Researcher: The target is a bacterial mRNA interferase toxin of the RelE/StbE family: MYKVVYLEQVEADLKKLDKPVIRKILDRVEKYLAQDPKGIGKPLKGEFQGYWRYRWGDYRVIYKISEKEILIAVLRIAHRKSVYEQ

The starting binder is a nanobody: QVQLQESGGGLVEAGGSLRLSCLGSGLTSSTDIMGWFRQAPGKEREFVASITRSGGITNYADSVKGRFTISRDNAKNTVYLQMSSLKPEDTAVYYCAGGHLVEFHVWGQGTQVTVSS

Structure prediction before any mutation:
């Protein structure tokens, strides 16, 4: 099972979400995605090659996998789109 | 050219405390995360804690959460690991590491921490 490490931008991302939603997303990433990050998520292409995307409901998690350290770096957690964010 | 040097290891009794330091030199913008790992004899190296460049996010292994605190002083290019409530199971060589997106590319030589019962 991979350990999940959250990177710098995630703090700001989470502030845009409700606390119950944050708890559910983090549990989902840490308990589900981390078990099989290559099988569960999808690789991104082009200029984002080497990054991965996982969708859970209306949310997206952008991450990178370290096979050597058995870690997942979570770079972004974002709602698909919110009318309240202008 | 990037170099990391750990210090602060030693022998401590169970329940005690110890503070590890990691002095970095030559760190660049490509080093966006610093961390501590440990390796006990006969075991795989395991993640202990990490801290982002700004210090805004810290991460901990479940086995040390609530007992260890990672911090940094960017003016001194130093990362710290404050260890409290130490257990014999914490006995290991502790390594400081730096990397980009958890690809840890630079490592210190390690410092021994021994916790006696």
């Amino acid at each position: 099972m991979y350990k999940v490490v959250y990177l710098e931008q995630v703090e700001a991302d989470l502030k845009k979400l409700d606390k119950p939603v944050i708890r559910k997303i983090l549990d989902r990433v840490e308990k589900y995605l981390a078990q099989d990050p290559k099988g569960i998520g999808k690789p991104l292409k082009g200029e984002f090659q080497g990054y991965w995307r996982y969708r859970w409901g209306d949310y997206r998690v952008i991450y990178k996998i370290s096979e050597k350290e058995i870690l997942i770096a979570v770079l972004r957690i974002a709602h698909r789109k919110s009318v309240y964010e202008q | 050219q990037v170099q990391l040097q750990e210090s602060g290891g030693g022998l401590v009794e169970a329940g005690g405390s110890l503070r590890l330091s990691c002095l970095g030199s030559g760190l660049t913008s490509s080093t966006d995360i610093m961390g501590w790992f440990r390796q006990a004899p006969g075991k795989e190296r395991e993640f202990v804690a990490s801290i982002t460049r700004s210090g805004g996010i810290t991460n901990y292994a479940d086995s040390v959460k609530g007992r260890f605190t990672i911090s940094r002083d960017n003016a001194k290019n130093t990362v710290y690991l404050q260890m409290s409530s130490l257990k014999p199971e914490d006995t290991a060589v502790y390594y400081c590491a730096g990397g980009h997106l958890v690809e840890f590319h630079v490592w210190g030589q390690g410092t021994q921490v021994t916790v006696s019962s």

Which site are we discussing?

Modeller: It spans target strand residues K3 to Y6, K64 to S66, L71 and A73, with loop residues such as L7 and E69 and helical ones such as E8, L26 and E30. Numbering is sequential along each chain, with no antibody scheme. Every effect rests on how a structure prediction model rates the interface, so structures and outcomes are computed, not measured.

Researcher: The first trial changes the binder's G to N at position 56 and N to D at position 59 in CDR2, and V to I at position 102 in CDR3. What happens?

Modeller: The starting design has no reliable placement to read contacts from. Predicted affinity falls, and since the variant also lacks one, contacts cannot say why. The edits are dropped.

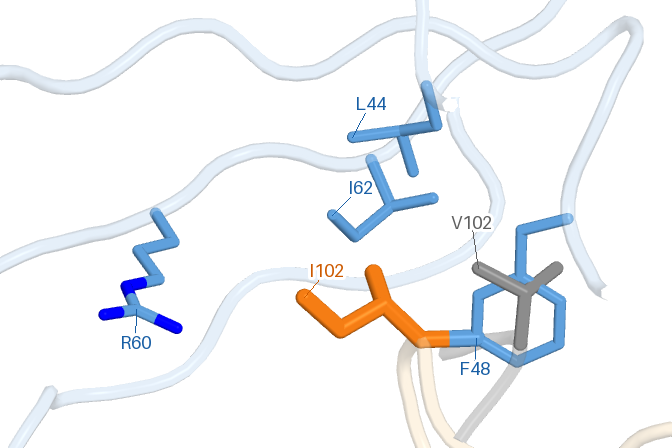
V to I at position 102 near target L44, F48, R60 and I62, with the old binder overlaid on the new pose (old side chain gray, new orange, target blue). Here and below, any dashes link polar atoms that lie close in one sampled model; the description keeps to bonds found in a majority of the models.

Researcher: What about I to F at position 33 in CDR1, T to P at position 52 and N to F at position 59?

Modeller: Predicted affinity rises sharply, making this the best design so far. A definite pose appears: F33 rests against target V5 and L7, P52 grazes target Y6, L7 and E8, and F59 lies against target K3, V4, Y6 and E30. The rings plausibly cover exposed nonpolar surface while proline stiffens CDR2, but the credit cannot be divided.

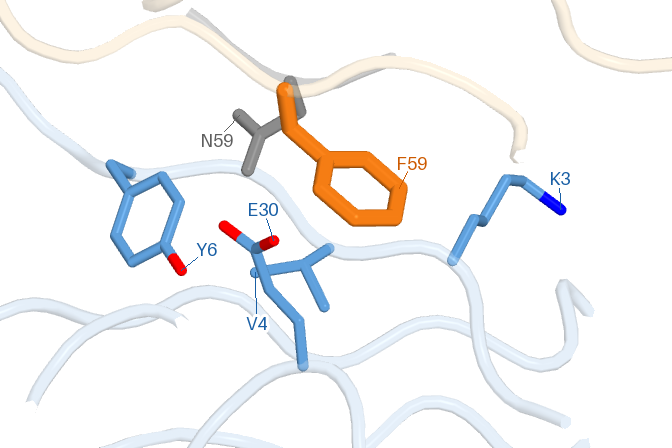
N to F at position 59 near target K3, V4, Y6 and E30, with the old binder overlaid on the new pose.

Researcher: On that design, what follows from F to R at position 33, S to V at position 50 and F to N at position 59?

Modeller: Besides the ring contacts just described, binder S50 hydrogen-bonds to the backbone of target V4. The variant is far less likely to bind, by the model, and is discarded. Its placement is uncertain, probably because the rings and hydroxyl disappear together.

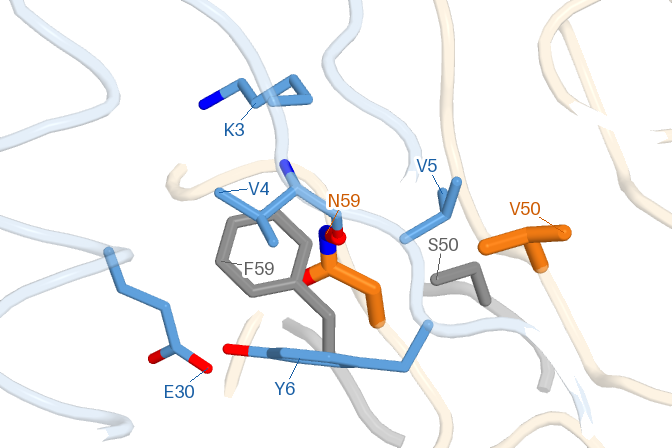
F to N at position 59 and S to V at position 50, near target V4, Y6 and E30.

Researcher: And S to Q at position 50, P to F at position 52 and V to F at position 102?

Modeller: S50 bonds to target V4, P52 skims target Y6 to E8, and V102 sits against target K64, S66 and L71. These edits are predicted to destabilize the complex greatly and are not kept. No clear pose remains. Each replacement is larger, which suggests crowding.

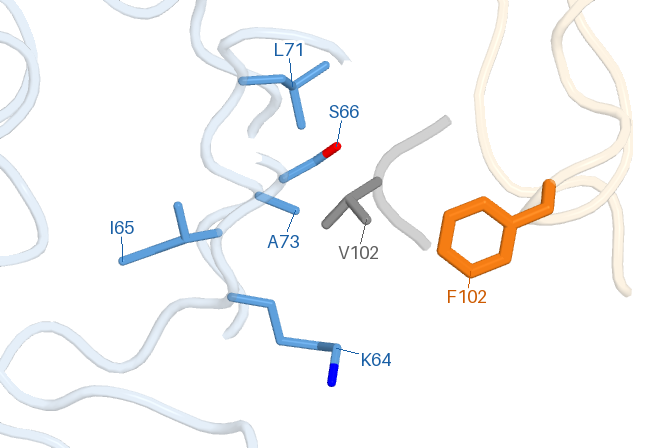
V to F at position 102, overlaid on the earlier pose near target K64, S66 and L71.

Researcher: How about D to Q at position 32, F to R at position 33 and S to R at position 54?

Modeller: D32 brushes target L7, F33 covers target V5 and L7, and S54 meets target E8. Predicted affinity falls steeply, so the best design so far stands. The variant has no dependable pose. Charged arginine may be a poor substitute for a ring on that nonpolar patch.

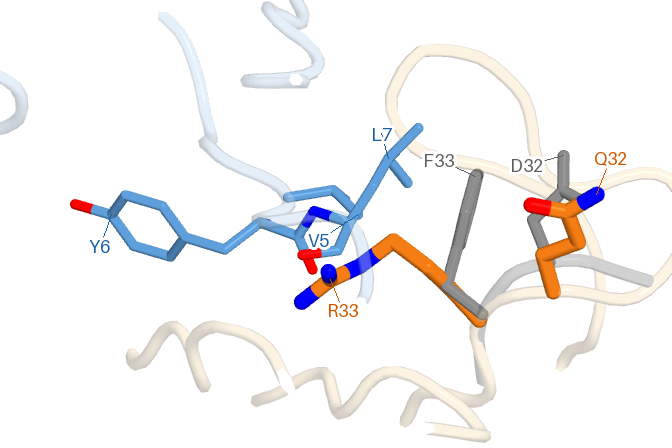
F to R at position 33 and D to Q at position 32, overlaid on the earlier pose near target V5, Y6 and L7.

Researcher: What of I to M at position 57, T to I at position 58 and F to Y at position 104?

Modeller: I57 nestles against target Y6, E11 and L26, T58 grazes that same Y6, and F104 contacts target V5 and L71. By the model, binding becomes much less likely, and the edits are set aside. The pose is unresolved. Flexible methionine or an added hydroxyl might disturb the fit.

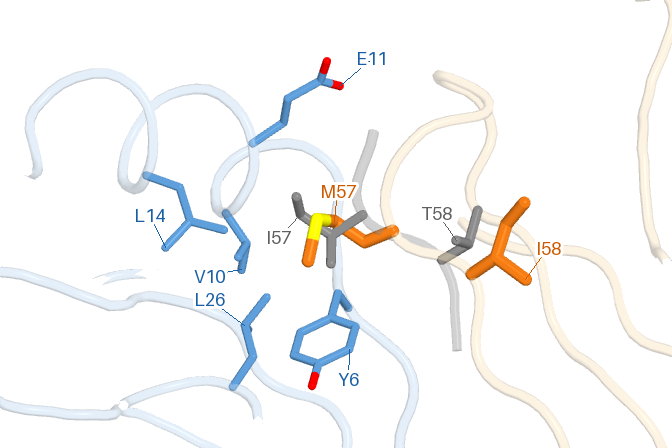
I to M at position 57 and T to I at position 58, near target Y6, E11 and L26.

Researcher: Then comes F to E at position 33, S to V at position 54 and F to E at position 59.

Modeller: The rings cover the target's K3 to L7 stretch, and S54 meets target E8. A large fall in predicted affinity rules this set out, and no trustworthy pose emerges. Burying carboxylates is probably costly, and binder E59 could also repel target E30.

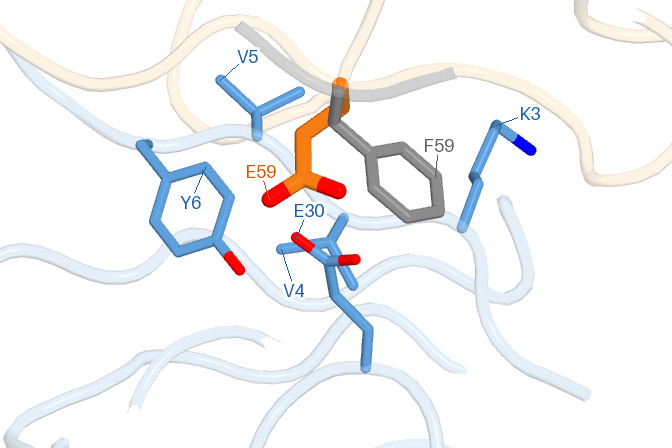
F to E at position 59, overlaid on the earlier pose near target K3, Y6 and E30.

Researcher: What does E to D at position 103 do alone?

Modeller: Binder E103 lies against target E69 despite their like charges. Predicted affinity falls, so glutamate stays. D103 remains near that negative charge but no longer rests on the residue, apparently keeping the repulsion while giving up the packing.

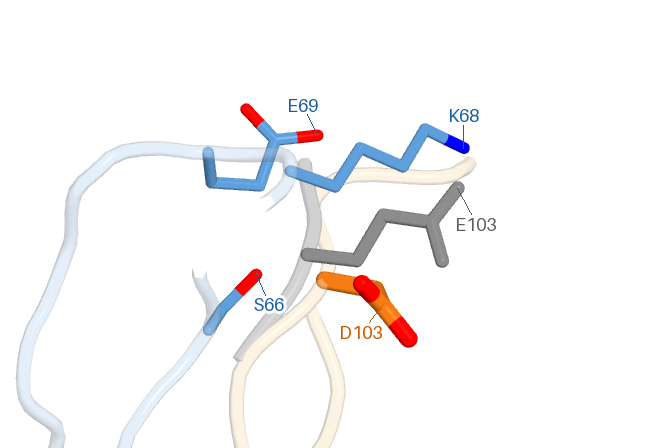
E to D at position 103, near target S66, K68 and E69.

Researcher: And D to Y at position 32, P to L at position 52 and S to D at position 54?

Modeller: D32 and P52 lightly touch the target around L7, while S54 leans on target E8. The combination is predicted to destabilize the complex severely and is dropped. Without a reliable pose, losing proline's rigidity or placing an acid beside target E8 are only possible causes.

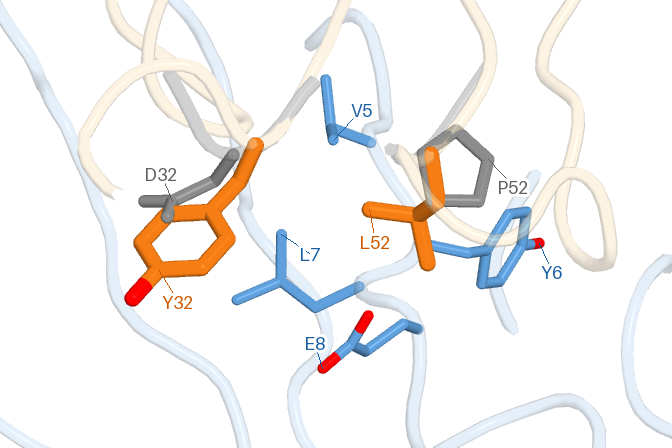
D to Y at position 32 and P to L at position 52, overlaid on the earlier pose near target L7 and E8.

Researcher: How do S to I at position 54, V to I at position 102 and E to P at position 103 fare?

Modeller: S54 contacts target E8, V102 target K64, S66 and L71, and E103 target E69. Predicted affinity falls a long way, leaving the best design so far unchanged. The placement becomes unclear, perhaps because proline distorts CDR3 or the isoleucines need more room.

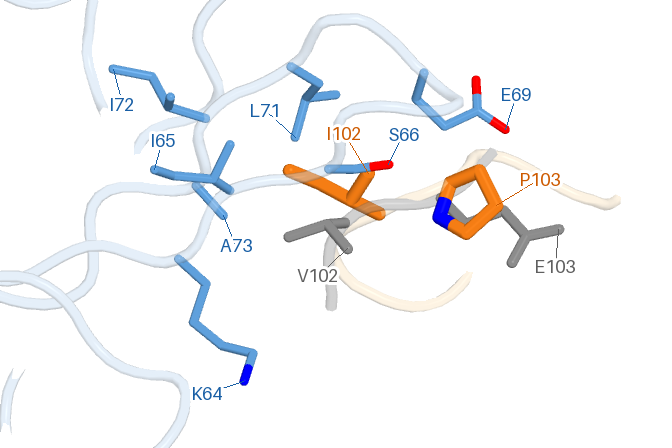
V to I at position 102 and E to P at position 103, overlaid on the earlier pose near target K64, E69 and L71.

Researcher: What about S to A at position 54, I to D at position 57 and F to L at position 59?

Modeller: S54 touches target E8, and I57 and F59 share target Y6. The model makes this variant far less likely to bind, and it is not retained. It has no settled pose. Aspartate seems ill suited to the nonpolar surface of target Y6 and L26.

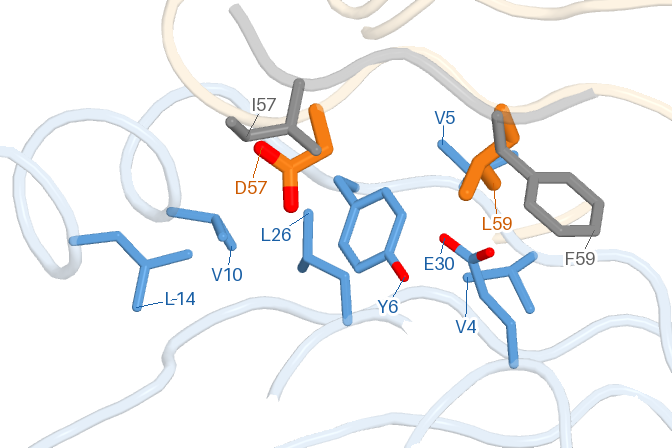
F to L at position 59 and I to D at position 57, overlaid on the earlier pose near target Y6, L26 and E30.

Researcher: And F to L at position 33, S to Y at position 54 and F to N at position 59?

Modeller: These again replace the rings along target K3 to L7 and the serine by target E8. Predicted affinity falls heavily, and nothing carries forward. The pose is uncertain, plausibly because leucine and asparagine cover less of the strand.

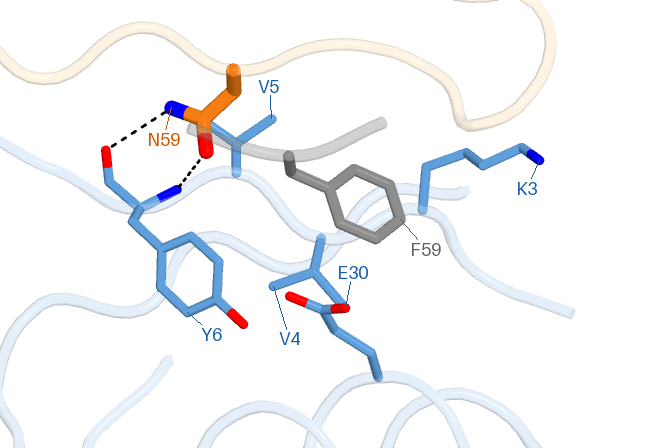
F to N at position 59, near target K3 to Y6 and E30.

Researcher: What happens with L to D at position 101?

Modeller: L101, in CDR3, only brushes target A73. The edit is predicted to stabilize the complex greatly and joins the best design so far. D101 forms a salt bridge with target K64, although binder V102 and F104 lose contact with target L71. Pairing charges appears to be worth more than that packing and an underused leucine.

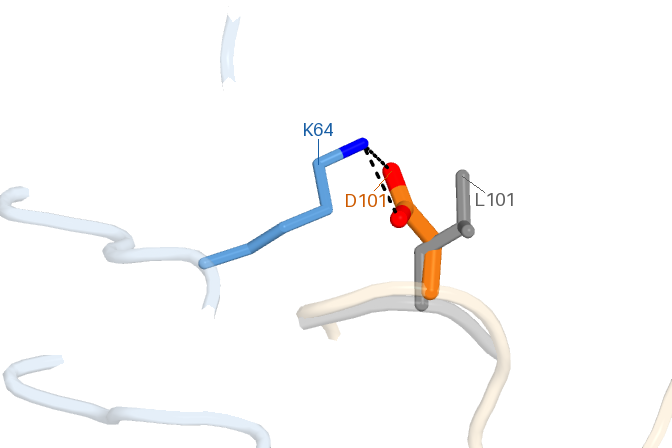
L to D at position 101, near target K64.

Researcher: From there, what about R to S at position 53, F to N at position 59 and E to D at position 103?

Modeller: R53 skims target E8, F59 covers target K3, V4, Y6 and E30, and E103 meets target E69. Binding is much less likely, by the model, so the set is rejected. No firm pose survives. Every variant giving up F59 has fared badly, which implicates the ring without isolating it.

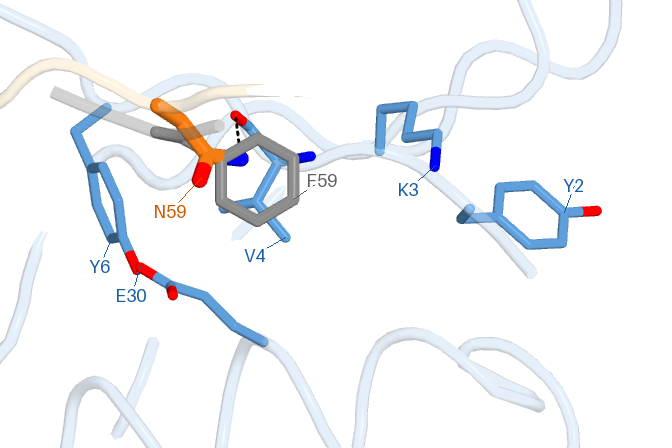
F to N at position 59, near target Y2, K3, V4, Y6 and E30.

Researcher: And R to T at position 53, S to G at position 54 and E to S at position 103?

Modeller: Here R53 and S54 graze target E8, S54 also grazes target E11, and E103 still adjoins target E69. Predicted affinity rises, and all three edits are kept. T53 has no steady contact, G54 brushes target E8, and S103 rests on target E69. Binder I57 gains target V10, while V102 and F104 regain target L71. Relief of charge repulsion is a plausible reason, though the CDR2 edits may contribute.

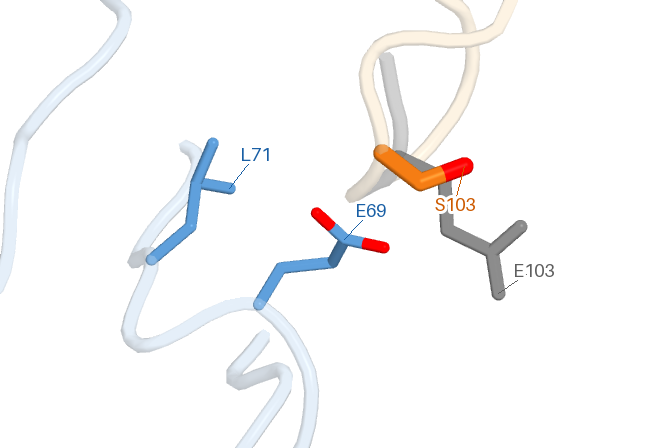
E to S at position 103, near target E69 and L71.

Researcher: What does F to I at position 33 do on that background?

Modeller: F33 now sits against target V5. Restoring isoleucine is predicted to destabilize the complex greatly, so phenylalanine stays. The pose loses its definition with this edit alone, suggesting that being nonpolar is not enough and that the ring's reach or flat shape matters.

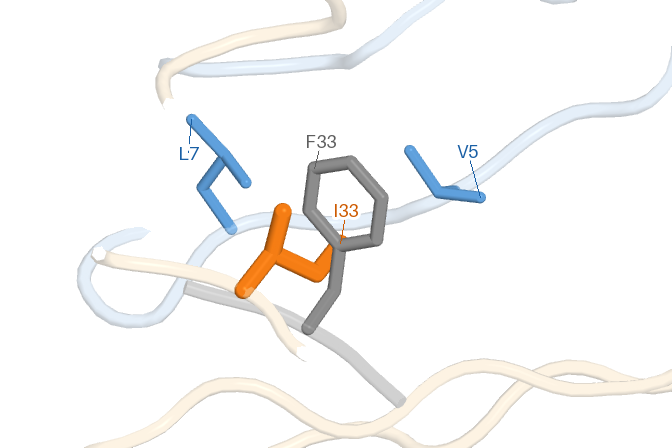
F to I at position 33, near target V5 and L7.

Researcher: How about G to N at position 54, F to Y at position 59 and F to L at position 104?

Modeller: G54 skims target E8, F59 covers target K3, V4, Y6 and E30, and F104 spans target K3, V5 and L71. Predicted affinity falls sharply, and the edits are dropped. N54 hydrogen-bonds to target E8 and Y59 keeps the ring's partners, but L104 shifts to target E69. Binder V102 gains target I65 and A73, while I57 loses target L26 and S103 loses target E69. The lost packing may outweigh the gains, though no single edit can be blamed.

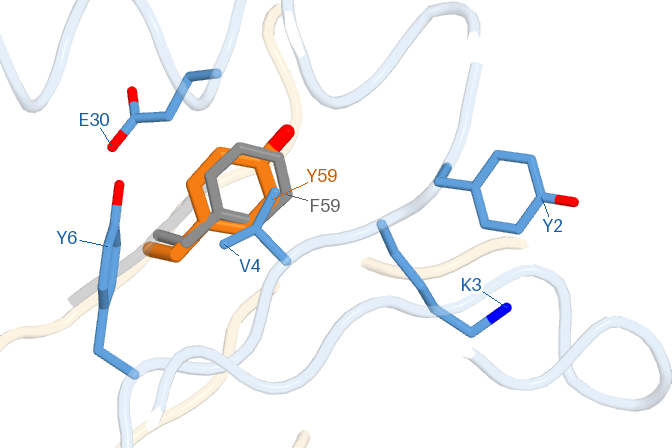
F to Y at position 59, near target K3, V4, Y6 and E30.

Researcher: And S to M at position 50?

Modeller: S50 hydrogen-bonds to the backbone of target V4. With methionine, the design is far less likely to bind, by the model, so serine remains. No reliable placement is found, probably because methionine lacks the hydroxyl and is too long for the space.

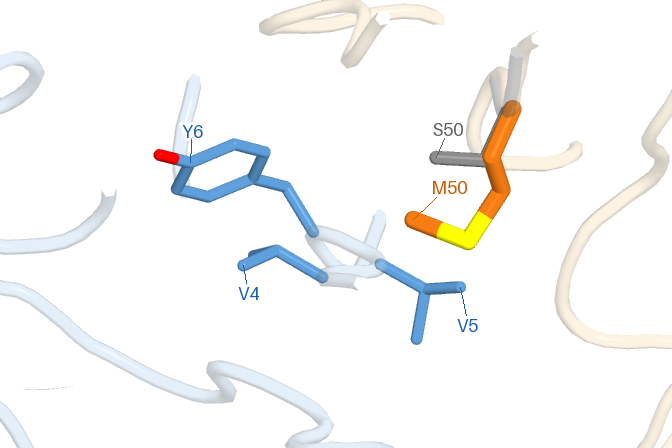
S to M at position 50, overlaid on the earlier pose near target V4, V5 and Y6.

Researcher: Which design is best overall?

Modeller: The one that acquires F33, P52, T53, G54, F59, D101 and S103, with predicted affinity far above the start: QVQLQESGGGLVEAGGSLRLSCLGSGLTSSTDFMGWFRQAPGKEREFVASIPTGGGITFYADSVKGRFTISRDNAKNTVYLQMSSLKPEDTAVYYCAGGHDVSFHVWGQGTQVTVSS

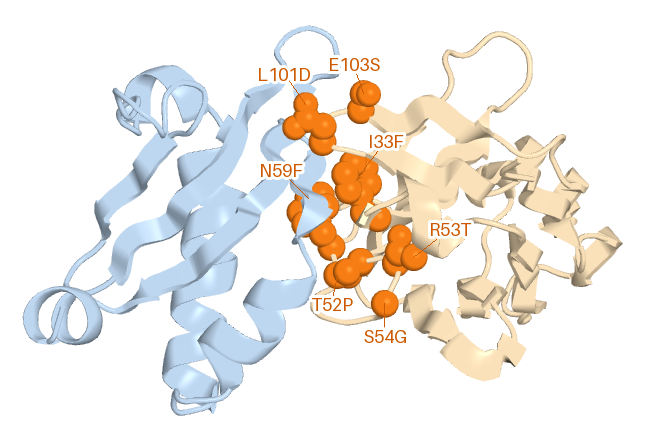
The whole final complex, with the target pale blue, the binder pale orange and side chains that differ from the start as orange spheres.

Researcher: What does this target want from a binder?

Modeller: The predictions favor nonpolar cover along the target's K3 to L7 stretch, supplied by binder F33, P52, F59 and F104, with I57 reaching from target Y6 to V10, L14 and L26. Framework F37 and F47 also rest on target K3, and V102 fits against target K64, S66 and L71. Polar partners complete the modelled interface: small S50 at the backbone of target V4, acidic D101 opposite target K64, and framework K65 in a salt bridge with target E30.

Single edits support F33, S50 and D101 most directly, while the case for F59, I57, F104 and a neutral S103 rests on grouped edits and contacts. The predictions disfavor isoleucine at binder position 33, methionine at 50 and aspartate at 103. Less certainly, they argue against removing the other rings, putting charge on the nonpolar patches, or adding bulk at binder positions 52 and 102.